A protein surface covered in arginine, lysine, serine and glutamine is already well served by water. A binder has to displace that water, offer the polar groups new partners and still find enough surface to pack against. That was the problem at this site on an FBP domain-containing protein from Arthrobacter, and the binder was a 120-residue nanobody. All the structures and binding effects described here were predicted by computer, and none was measured.

The target sequence: MKALTQAAVRKSFINASRSQTAAVNFPADFDTIDWENIDQYGWRDHKMPQRAYLVLDVEGKTTTVLLRAPELVSASKKALCALCEDMESDDDVFMFVAPKAGPAGKNGNSVGTLIHSNFSCAQNVRSEPKPDPIHPDPELVKAERARRLQERTVQFVRKIRS

The starting nanobody: QVQLQESGGGLVQAGGSLRLSCAASGSTSSINEMGWYRQAPGKEREFVAGILNDGETNYADSVKGRFTISRDNDTVYLQMNSLKPEDTAVYYCAADEGTIYDGDDGYDYWGQGTQVTVSS

In silico complex, binder last:
């Protein structure tokens, strides 16, 4: 995806108040992100660990969503990430909740989904696939996983807007 | 229409305290959040603190732990403790009616500002 500034990300939120966007703490390595090799980027706020953010292009427009996770999330249950569906990563899967955009979100309505706690999805879809005689080309497997990740993430964003 | 009126600014020595107030009047039932911004001479206006109608607060890193935002109905307060010369600025109250929807507009309503001067 295109390289983003912190200012561009703050302006691209669809479900956050102005003070919530102003208070975002970006990763220390934000300015060194390899944007051209990822289709989405997520992180947890290091000063407010119950807040998280996910940025991607939706229909050619930079879009960022605010996410929240309960601090007391069980790490003992195996769950499938709804975005990347990866089962090989050591990154735990938590229920994240996004306030809905607009008046519904002001009334407390939200959308929940299962996502890897450290937002490893972009890396997971690029990892080397296990050998599979039916799908022997690892580059096609990675491309399909990346396409599905993006499709499911866009569907999640649409639910936040609906 | 919403009108915002700031008060409580003034001159204070470093290490001192001030409390700013912002009274909102008019069609205030639509306000989702109120907050404070500040602008020093020759600098851009910067976020200080905000409070949502559900009581959630947000702070700029430069003021966290020293400033406290609070709300009583349609009046918002900013308690400023341990003031430093770099806190010298015009402080603006702001109010917003909604969640950000891909707009580039600022807050819906702004006060006229109140001067805070912190001497060394």
């Amino acid at each position: 995806m295109k390289a983003l500034t912190q200012a561009a990300v703050r302006k691209s939120f669809i479900n956050a108040s102005r003070s919530q966007t102003a208070a975002v703490n970006f990763p220390a390595d934000f300015d060194t992100i390899d944007w051209e090799n990822i289709d989405q980027y997520g992180w947890r706020d290091h000063k407010m660990p119950q807040r998280a953010y996910l940025v991607l292009d939706v229909e050619g427009k930079t879009t960022t969503v605010l996410l929240r996770a309960p601090e007391l999330v069980s790490a003992s249950k195996k769950a499938l990430c709804a975005l990347c569906e990866d089962m090989e990563s050591d990154d735990d899967v938590f229920m994240f909740v996004a306030p809905k955009a607009g008046p519904a979100g002001k009334n407390g309505n939200s959308v929940g989904t299962l996502i890897h706690s450290n937002f490893s999805c972009a890396q997971n879809v690029r990892s080397e696939p296990k050998p599979d005689p039916i799908h022997p080309d690892p580059e096609l497997v990675k491309a399909e996983r990346a396409r599905r990740l993006q499709e499911r993430t866009v569907q999640f964003v649409r639910k936040i807007r609906s | 229409q919403v009108q915002l009126q700031e008060s409580g600014g003034g001159l204070v020595q470093a290490g001192g305290s001030l409390r700013l107030s912002c009274a909102a009047s008019g069609s205030t039932s639509s306000i989702n959040e109120m907050g404070w911004y500040r602008q020093a001479p020759g600098k851009e206006r910067e976020f200080v603190a905000g409070i949502l109608n559900d009581g959630e607060t947000n702070y700029a890193d430069s003021v966290k732990g020293r400033f406290t935002i609070s709300r009583d109905n349609d009046t918002v307060y900013l308690q400023m403790n341990s003031l430093k010369p770099e806190d010298t600025a015009v402080y603006y109250c702001a109010a917003d009616e909604g969640t950000i929807y891909d707009g580039d507009d600022g807050y819906d309503y702004w006060g006229q500002g109140t001067q805070v001067t912190v001497s060394s």

Residues are numbered sequentially along each chain, without an antibody numbering scheme. In the starting model, the nanobody's three binding loops, CDR1 to CDR3, gathered around the target stretch from A16 to A23, with acidic side chains facing the target's R18, R51 and R68. A script chose the changes and applied each set to the running best.

The first trial was G106Q, in CDR3, and if I had to sum up the prediction in a word, it'd be neutral. The glycine had hydrogen-bonded to the target's R18 through its backbone, and glutamine did the same. A backbone bond needs no particular side chain, which probably explains the tie. The starting design remained the running best.

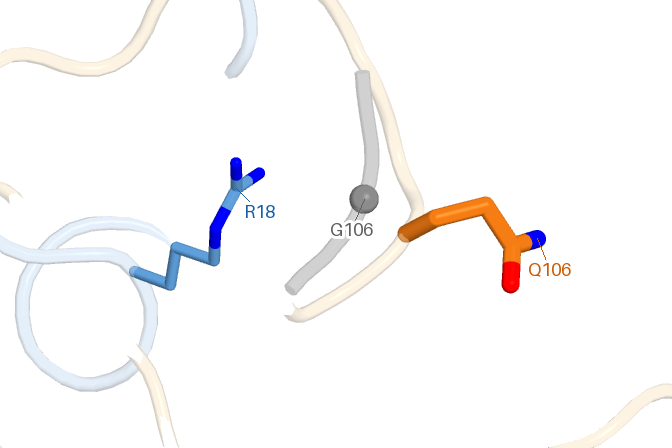
G106Q beside the target's R18, with the old side chain in gray, the new one in orange and target residues in blue. The close-ups each come from a single predicted structure, whose polar contacts are dashed; the description keeps to bonds found in a majority of the models.

Next came N58R+D96A, which was predicted to reduce affinity sharply and was dropped. In CDR2, N58 had hydrogen-bonded to the target's S19 and R51 while resting against S19, Q20 and A23. In CDR3, D96 had formed a salt bridge with the target's R18. The variant had no reliable bound structure. Placing a positive charge near one arginine and removing a negative charge from another could both be costly, but the trial couldn't separate them.

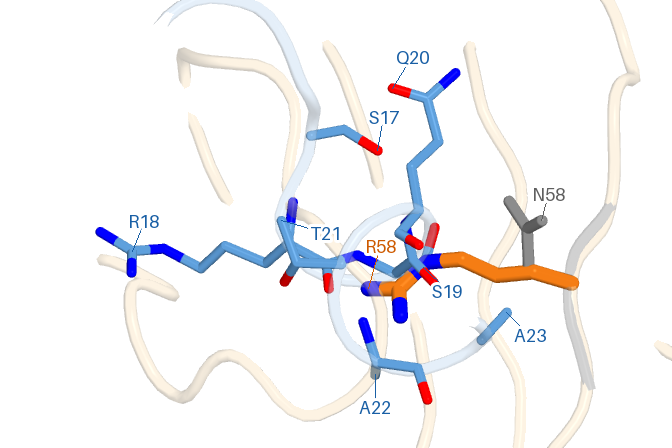
N58R laid onto the earlier design's pose, with target residues S17 to A23.

According to the prediction, G106Q+Y107V made the binder better at holding the target, and it became the running best. Q106 kept the backbone bond to the target's R18, and valine lay against that arginine as tyrosine had. Since G106Q alone had been neutral, Y107V was the likelier source of the gain, by itself or in concert with the glutamine. The contacts didn't reveal why.

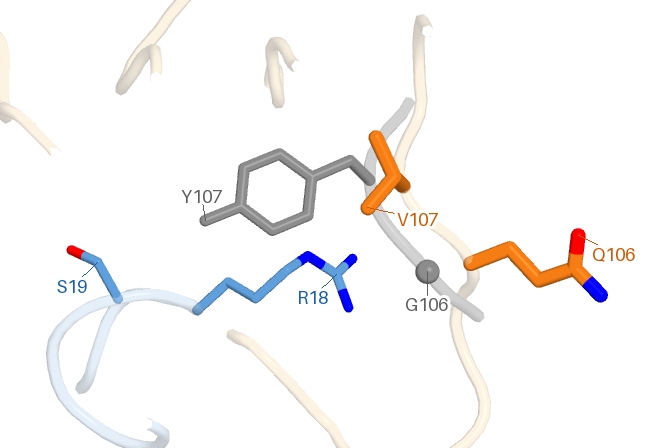
Y107V and G106Q near the target's R18 and S19.

For D102E, in CDR3, the one-word forecast was neutral. The aspartate had only grazed the target's K11 and F13, while the longer glutamate formed salt bridges with the target's K61 and R161. Ion pairs exposed to water often earn little more than it costs to desolvate and immobilize them, which may have been the case here. D102 stayed.

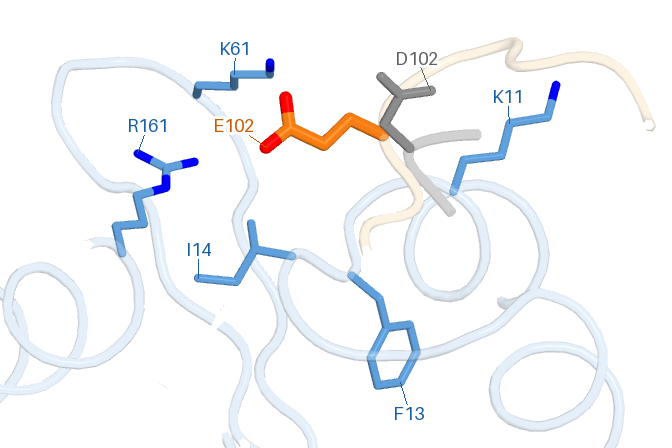
D102E with the target's K11, F13, I14, K61 and R161.

The L52T+N58S+Q106Y variant brought a large loss in predicted affinity and was set aside. L52, in CDR2, had rested on the target's S17, N58 had linked the target's S19 and R51, and the backbone of Q106 had bonded to the target's R18. No dependable pose emerged for the variant. Shortening two CDR2 side chains may have left a gap, though the new tyrosine could also have contributed.

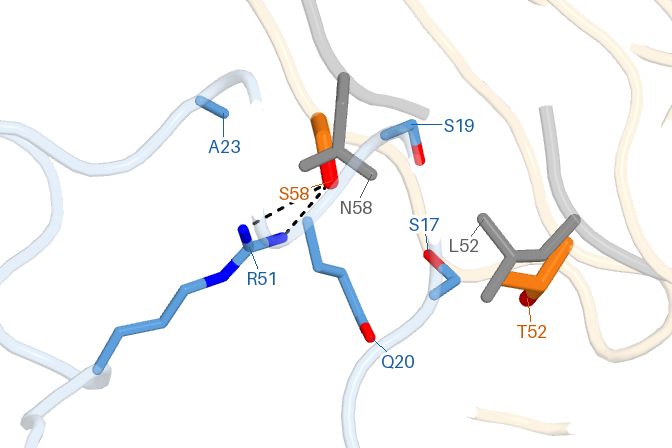
N58S and L52T with the target's S17, S19, Q20, A23 and R51.

D54Y+T99F+Y101E left the binder with a better predicted hold on the target, and all three changes were carried forward. In CDR3, T99 had only skimmed the surface, but phenylalanine spread across the target's N15, A16, S17, P99, A101 and G105. Small residues leave their backbone accessible, which can suit a flat ring. In CDR2, Y54 gained a hydrogen bond to the target's Q20, where aspartate had made no lasting contact. The binder's Y101 had been brushing the target's F13, and glutamate there had no regular partner. Elsewhere, the binder's L52 picked up the target's Q20, and its I100 reached F13. The new phenylalanine was an appealing explanation, but this trial didn't isolate it.

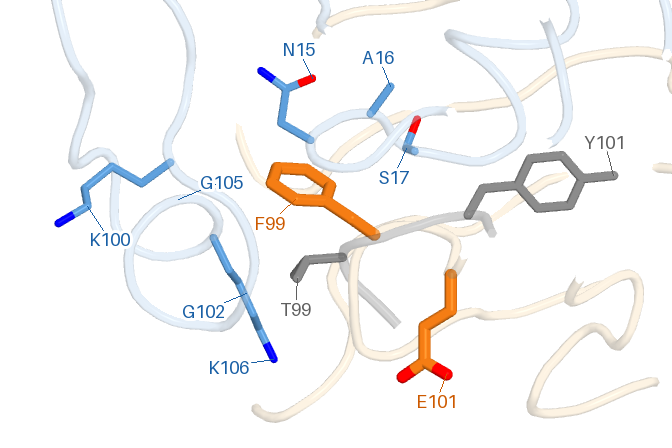
T99F and Y101E with the target's N15, A16, S17, K100, G102, G105 and K106.

In a word, E33Y+F99N was predicted to be worse, and by a long way. E33, in CDR1, had hydrogen-bonded to the target's S17 and S19 and to the backbone of R18 and S19. The binder's F99 had covered the neighboring patch. With both replaced, the model couldn't settle on a bound arrangement. Tyrosine is a poor substitute for a carboxylate, and asparagine offers little of a ring's surface, so either could have hurt. Neither was kept.

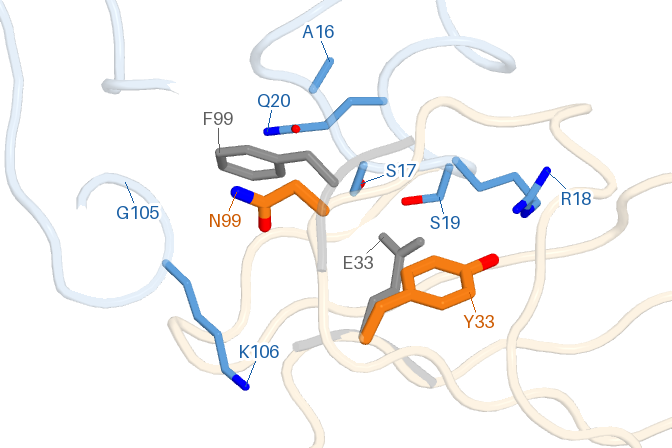
F99N and E33Y laid onto the earlier design's pose, with the target's A16 to Q20, G105 and K106.

In the modelled complex, N32F was an affinity-enhancing change, and it joined the running best. This CDR1 asparagine had leaned on the target's K106 alone, whereas phenylalanine reached both K106 and S17. The binder's L52 and F99 gave up their own contacts with that serine. Lysine carries a long hydrocarbon stem below its charge, and covering it with a ring plausibly supplied the gain.

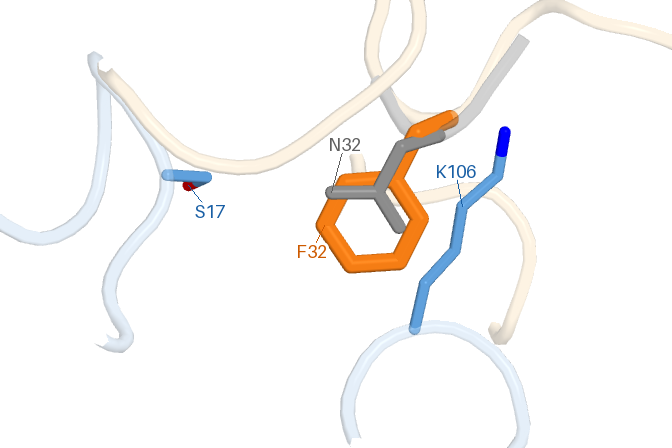
N32F with the target's S17 and K106.

The prediction had L52F making the binder much worse at holding the target. Leucine had been touching the target's Q20, and phenylalanine touched both Q20 and S17. The binder's F99 also regained S17, and its framework residue D61 settled against the target's K47. However, the binder's F32 lost S17, and its E33 lost both hydrogen bonds to the target's backbone. The ring seemed to win its extra contact by disturbing more valuable ones, so leucine stayed.

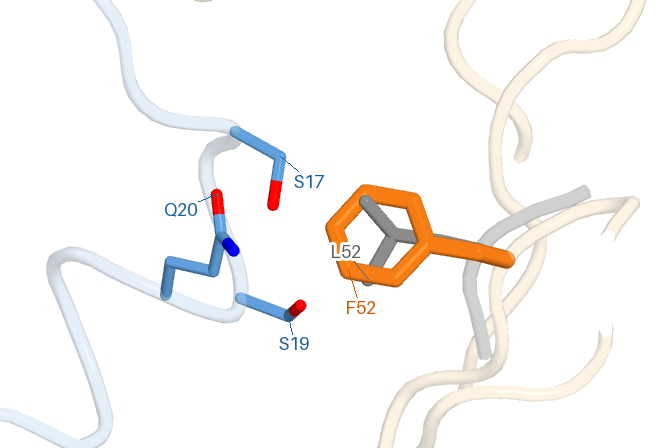
L52F with the target's S17, S19 and Q20.

Summed up in a word, the computed effect of Y59I was neutral. This CDR2 tyrosine had made only glancing contact with the target's A23, and isoleucine made none that persisted. There was apparently little to lose at this edge of the interface, and the running best was unchanged.

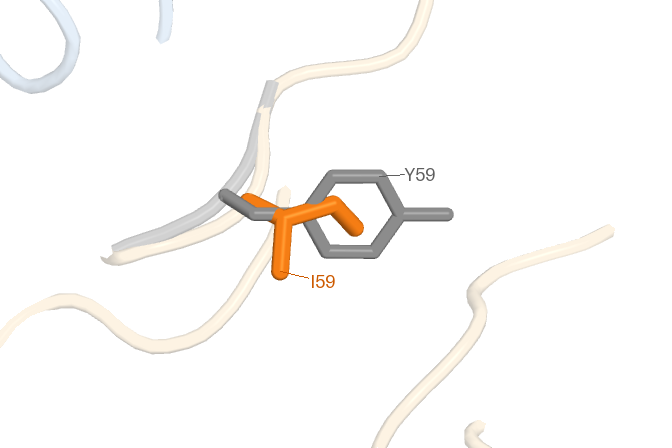
Y59I, with no target residue close enough to be drawn.

E56D+F99Y+I100Y was predicted to be strongly affinity-reducing and was discarded. In CDR2, E56 had formed salt bridges with the target's R51 and R68, as well as packing and hydrogen-bonding with Q20. The shorter aspartate kept only the R51 bridge. Tyrosine at binder position 99 made the same contacts as phenylalanine. Tyrosine at 100 kept isoleucine's contacts with the target's K11 and R18 and its backbone bond to A16, but lost F13 and T21. The binder's Y54 also lost its bond to Q20. Reduced reach at 56 and a poorer fit at 100 were both reasonable suspects.

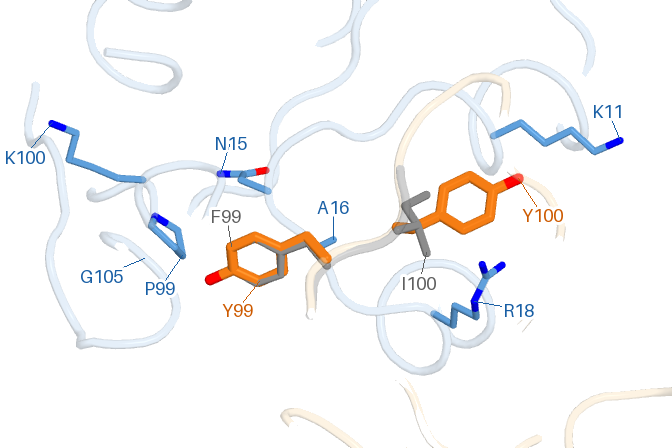
F99Y and I100Y with the target's K11, N15, A16, R18, P99, K100 and G105.

By the same kind of prediction, F32G made the binder far worse at holding the target, and F32 was retained. The ring had covered the target's S17 and K106, while glycine scarcely reached the lysine. The binder's L52 and F99 returned to S17, evidently without making up the difference. Together with N32F, this suggested that side-chain surface mattered here, although glycine may also have loosened the loop.

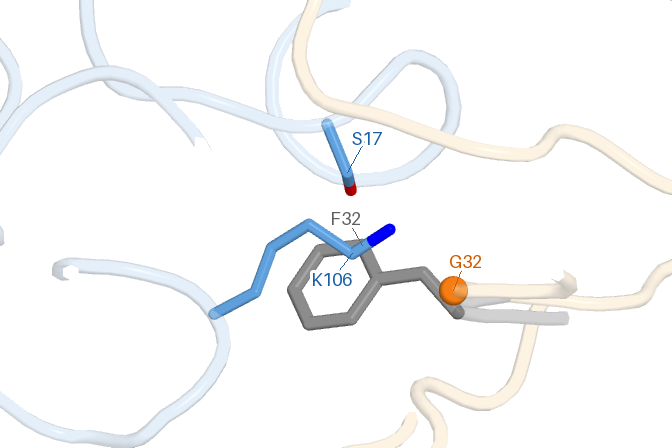
F32G with the target's S17 and K106.

My one-word summary of the prediction for Y54Q would be neutral. The tyrosine's hydrogen bond to the target's Q20 disappeared, glutamine found no stable partner, and the binder's L52 regained the target's S17. That bond therefore seemed to be worth little, which made it a weak explanation for the earlier three-change gain. Y54 remained in the running best.

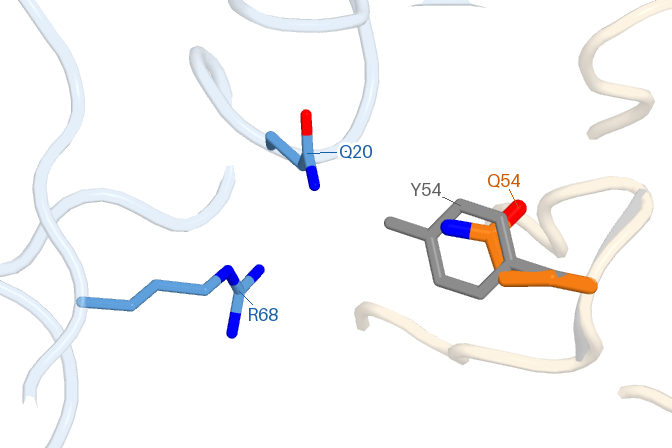
Y54Q with the target's Q20 and R68.

For the modelled complex, E33T was a severely affinity-reducing change and was not adopted. Glutamate had tied together the target's S17, R18 and S19, while threonine hardly reached the two serines. The binder's Y54 switched its hydrogen bond from the target's Q20 to R68, its I100 traded F13 for S17, and its S30 lost a backbone bond to the target's K106. A carboxylate can accept several hydrogen bonds at once, and this one appeared to hold the surrounding interface in register.

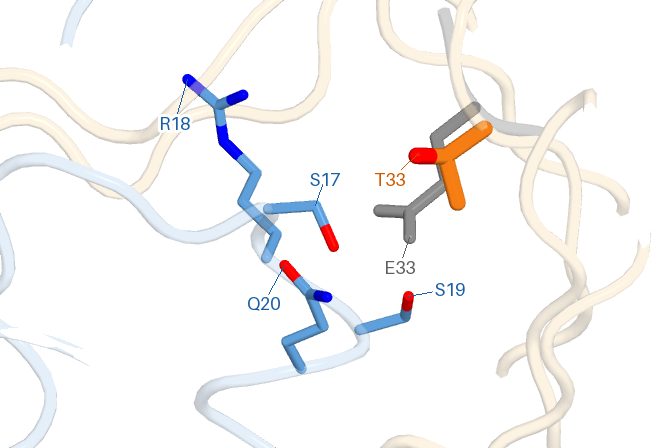
E33T with target residues S17 to Q20.

According to the model, L52F+N58Y+E97R gave the binder a much poorer hold on the target, and it too was dropped. L52 had rested on the target's Q20, N58 had bonded to the target's S19 and R51, and the backbone of E97, in CDR3, had bonded to the target's K106. The variant could not be placed with any confidence. L52F had already been damaging alone, so the result said little about the other two changes.

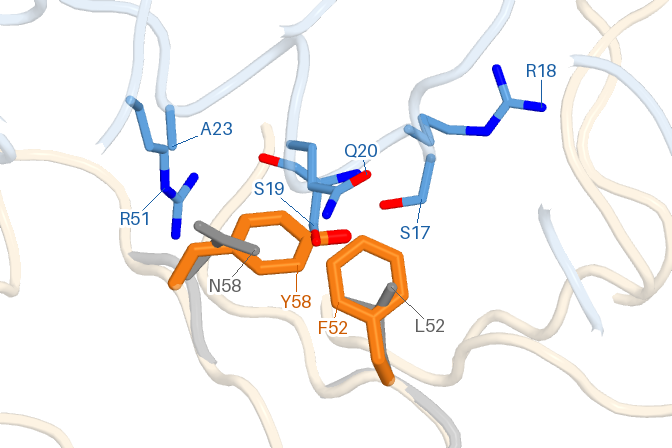
N58Y and L52F laid onto the earlier design's pose, with the target's S17 to Q20, A23 and R51.

The word for L52W, as predicted, was worse, by a wide margin. Tryptophan touched the target's Q20 just as leucine had, and the binder's F99 regained the target's S17. But the binder's F32 lost S17, its Y54 lost the bond to Q20, and its E56 no longer packed against Q20. Like phenylalanine, the larger side chain probably crowded its neighbors, and leucine again stayed.

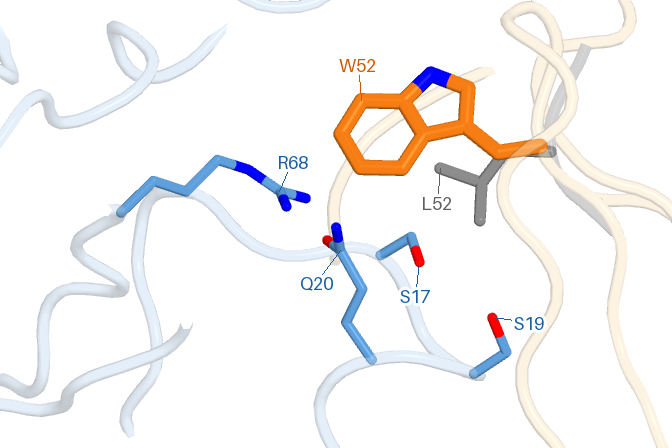
L52W with the target's S17, S19, Q20 and R68.

F32N+F99E+Q106G lowered predicted affinity steeply and was not kept. Asparagine at binder position 32 retained the target's K106 but lost S17. Glutamate at 99 still touched the target's N15 and A16 and bonded to the backbone of G102, but gave up the ring's contacts with A101 and G105. Glycine at 106 preserved the backbone bond to the target's R18, while the binder's S30 lost its bond to K106. Undoing the helpful N32F probably accounted for part of the drop, and losing the second ring may have added to it.

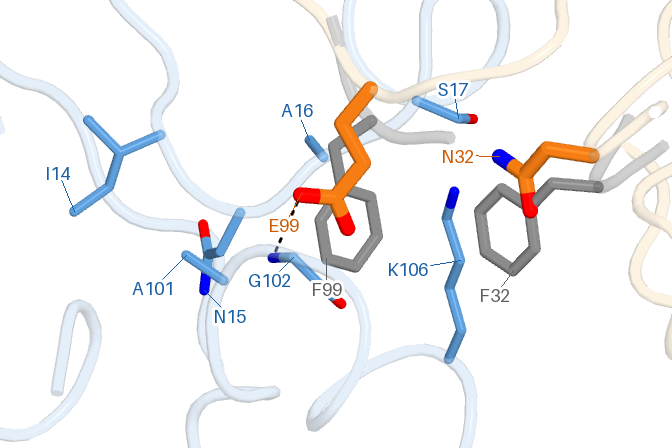
F99E and F32N with the target's I14 to S17, A101, G102 and K106.

The best design overall carried N32F+D54Y+T99F+Y101E+G106Q+Y107V. It was predicted to bind far better than the starting nanobody, and its interface was modelled with confidence.

Its sequence: QVQLQESGGGLVQAGGSLRLSCAASGSTSSIFEMGWYRQAPGKEREFVAGILNYGETNYADSVKGRFTISRDNDTVYLQMNSLKPEDTAVYYCAADEGFIEDGDDQVDYWGQGTQVTVSS

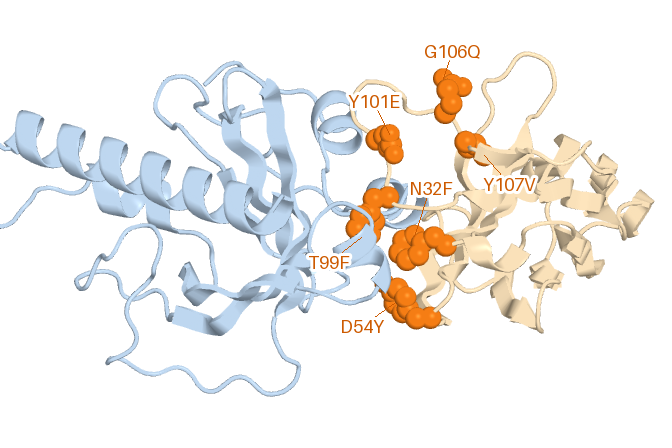
The final complex, with the target in pale blue, the binder in pale orange and side chains that differ from the start as orange spheres.

Against this target, the predictions favored a polar core with aromatic packing beside it. The clearest individual cases were glutamate at binder position 33, bonding to the target's S17 to S19, phenylalanine at 32, covering the target's S17 and K106, and a modestly sized leucine at 52, against the target's Q20.

Support for other positions came only from combined changes. It favored phenylalanine at binder position 99 over the target's N15, A16, A101 and G105, isoleucine at 100 against the target's F13 and T21, asparagine at 58 between the target's S19 and R51, and a full-length glutamate at 56 reaching the target's R51 and R68. Around the target's R18, the favored arrangement was aspartate at 96, valine at 107 and backbone bonds from 105 and 106.

The predictions argued against large rings at 52, a short side chain at 33 and stripping away the ring at 32. They were largely indifferent to the single swaps at 54, 59, 102 and 106, even when one added salt bridges, so an extra contact counted for less than preserving the network around the target's S17 to Q20.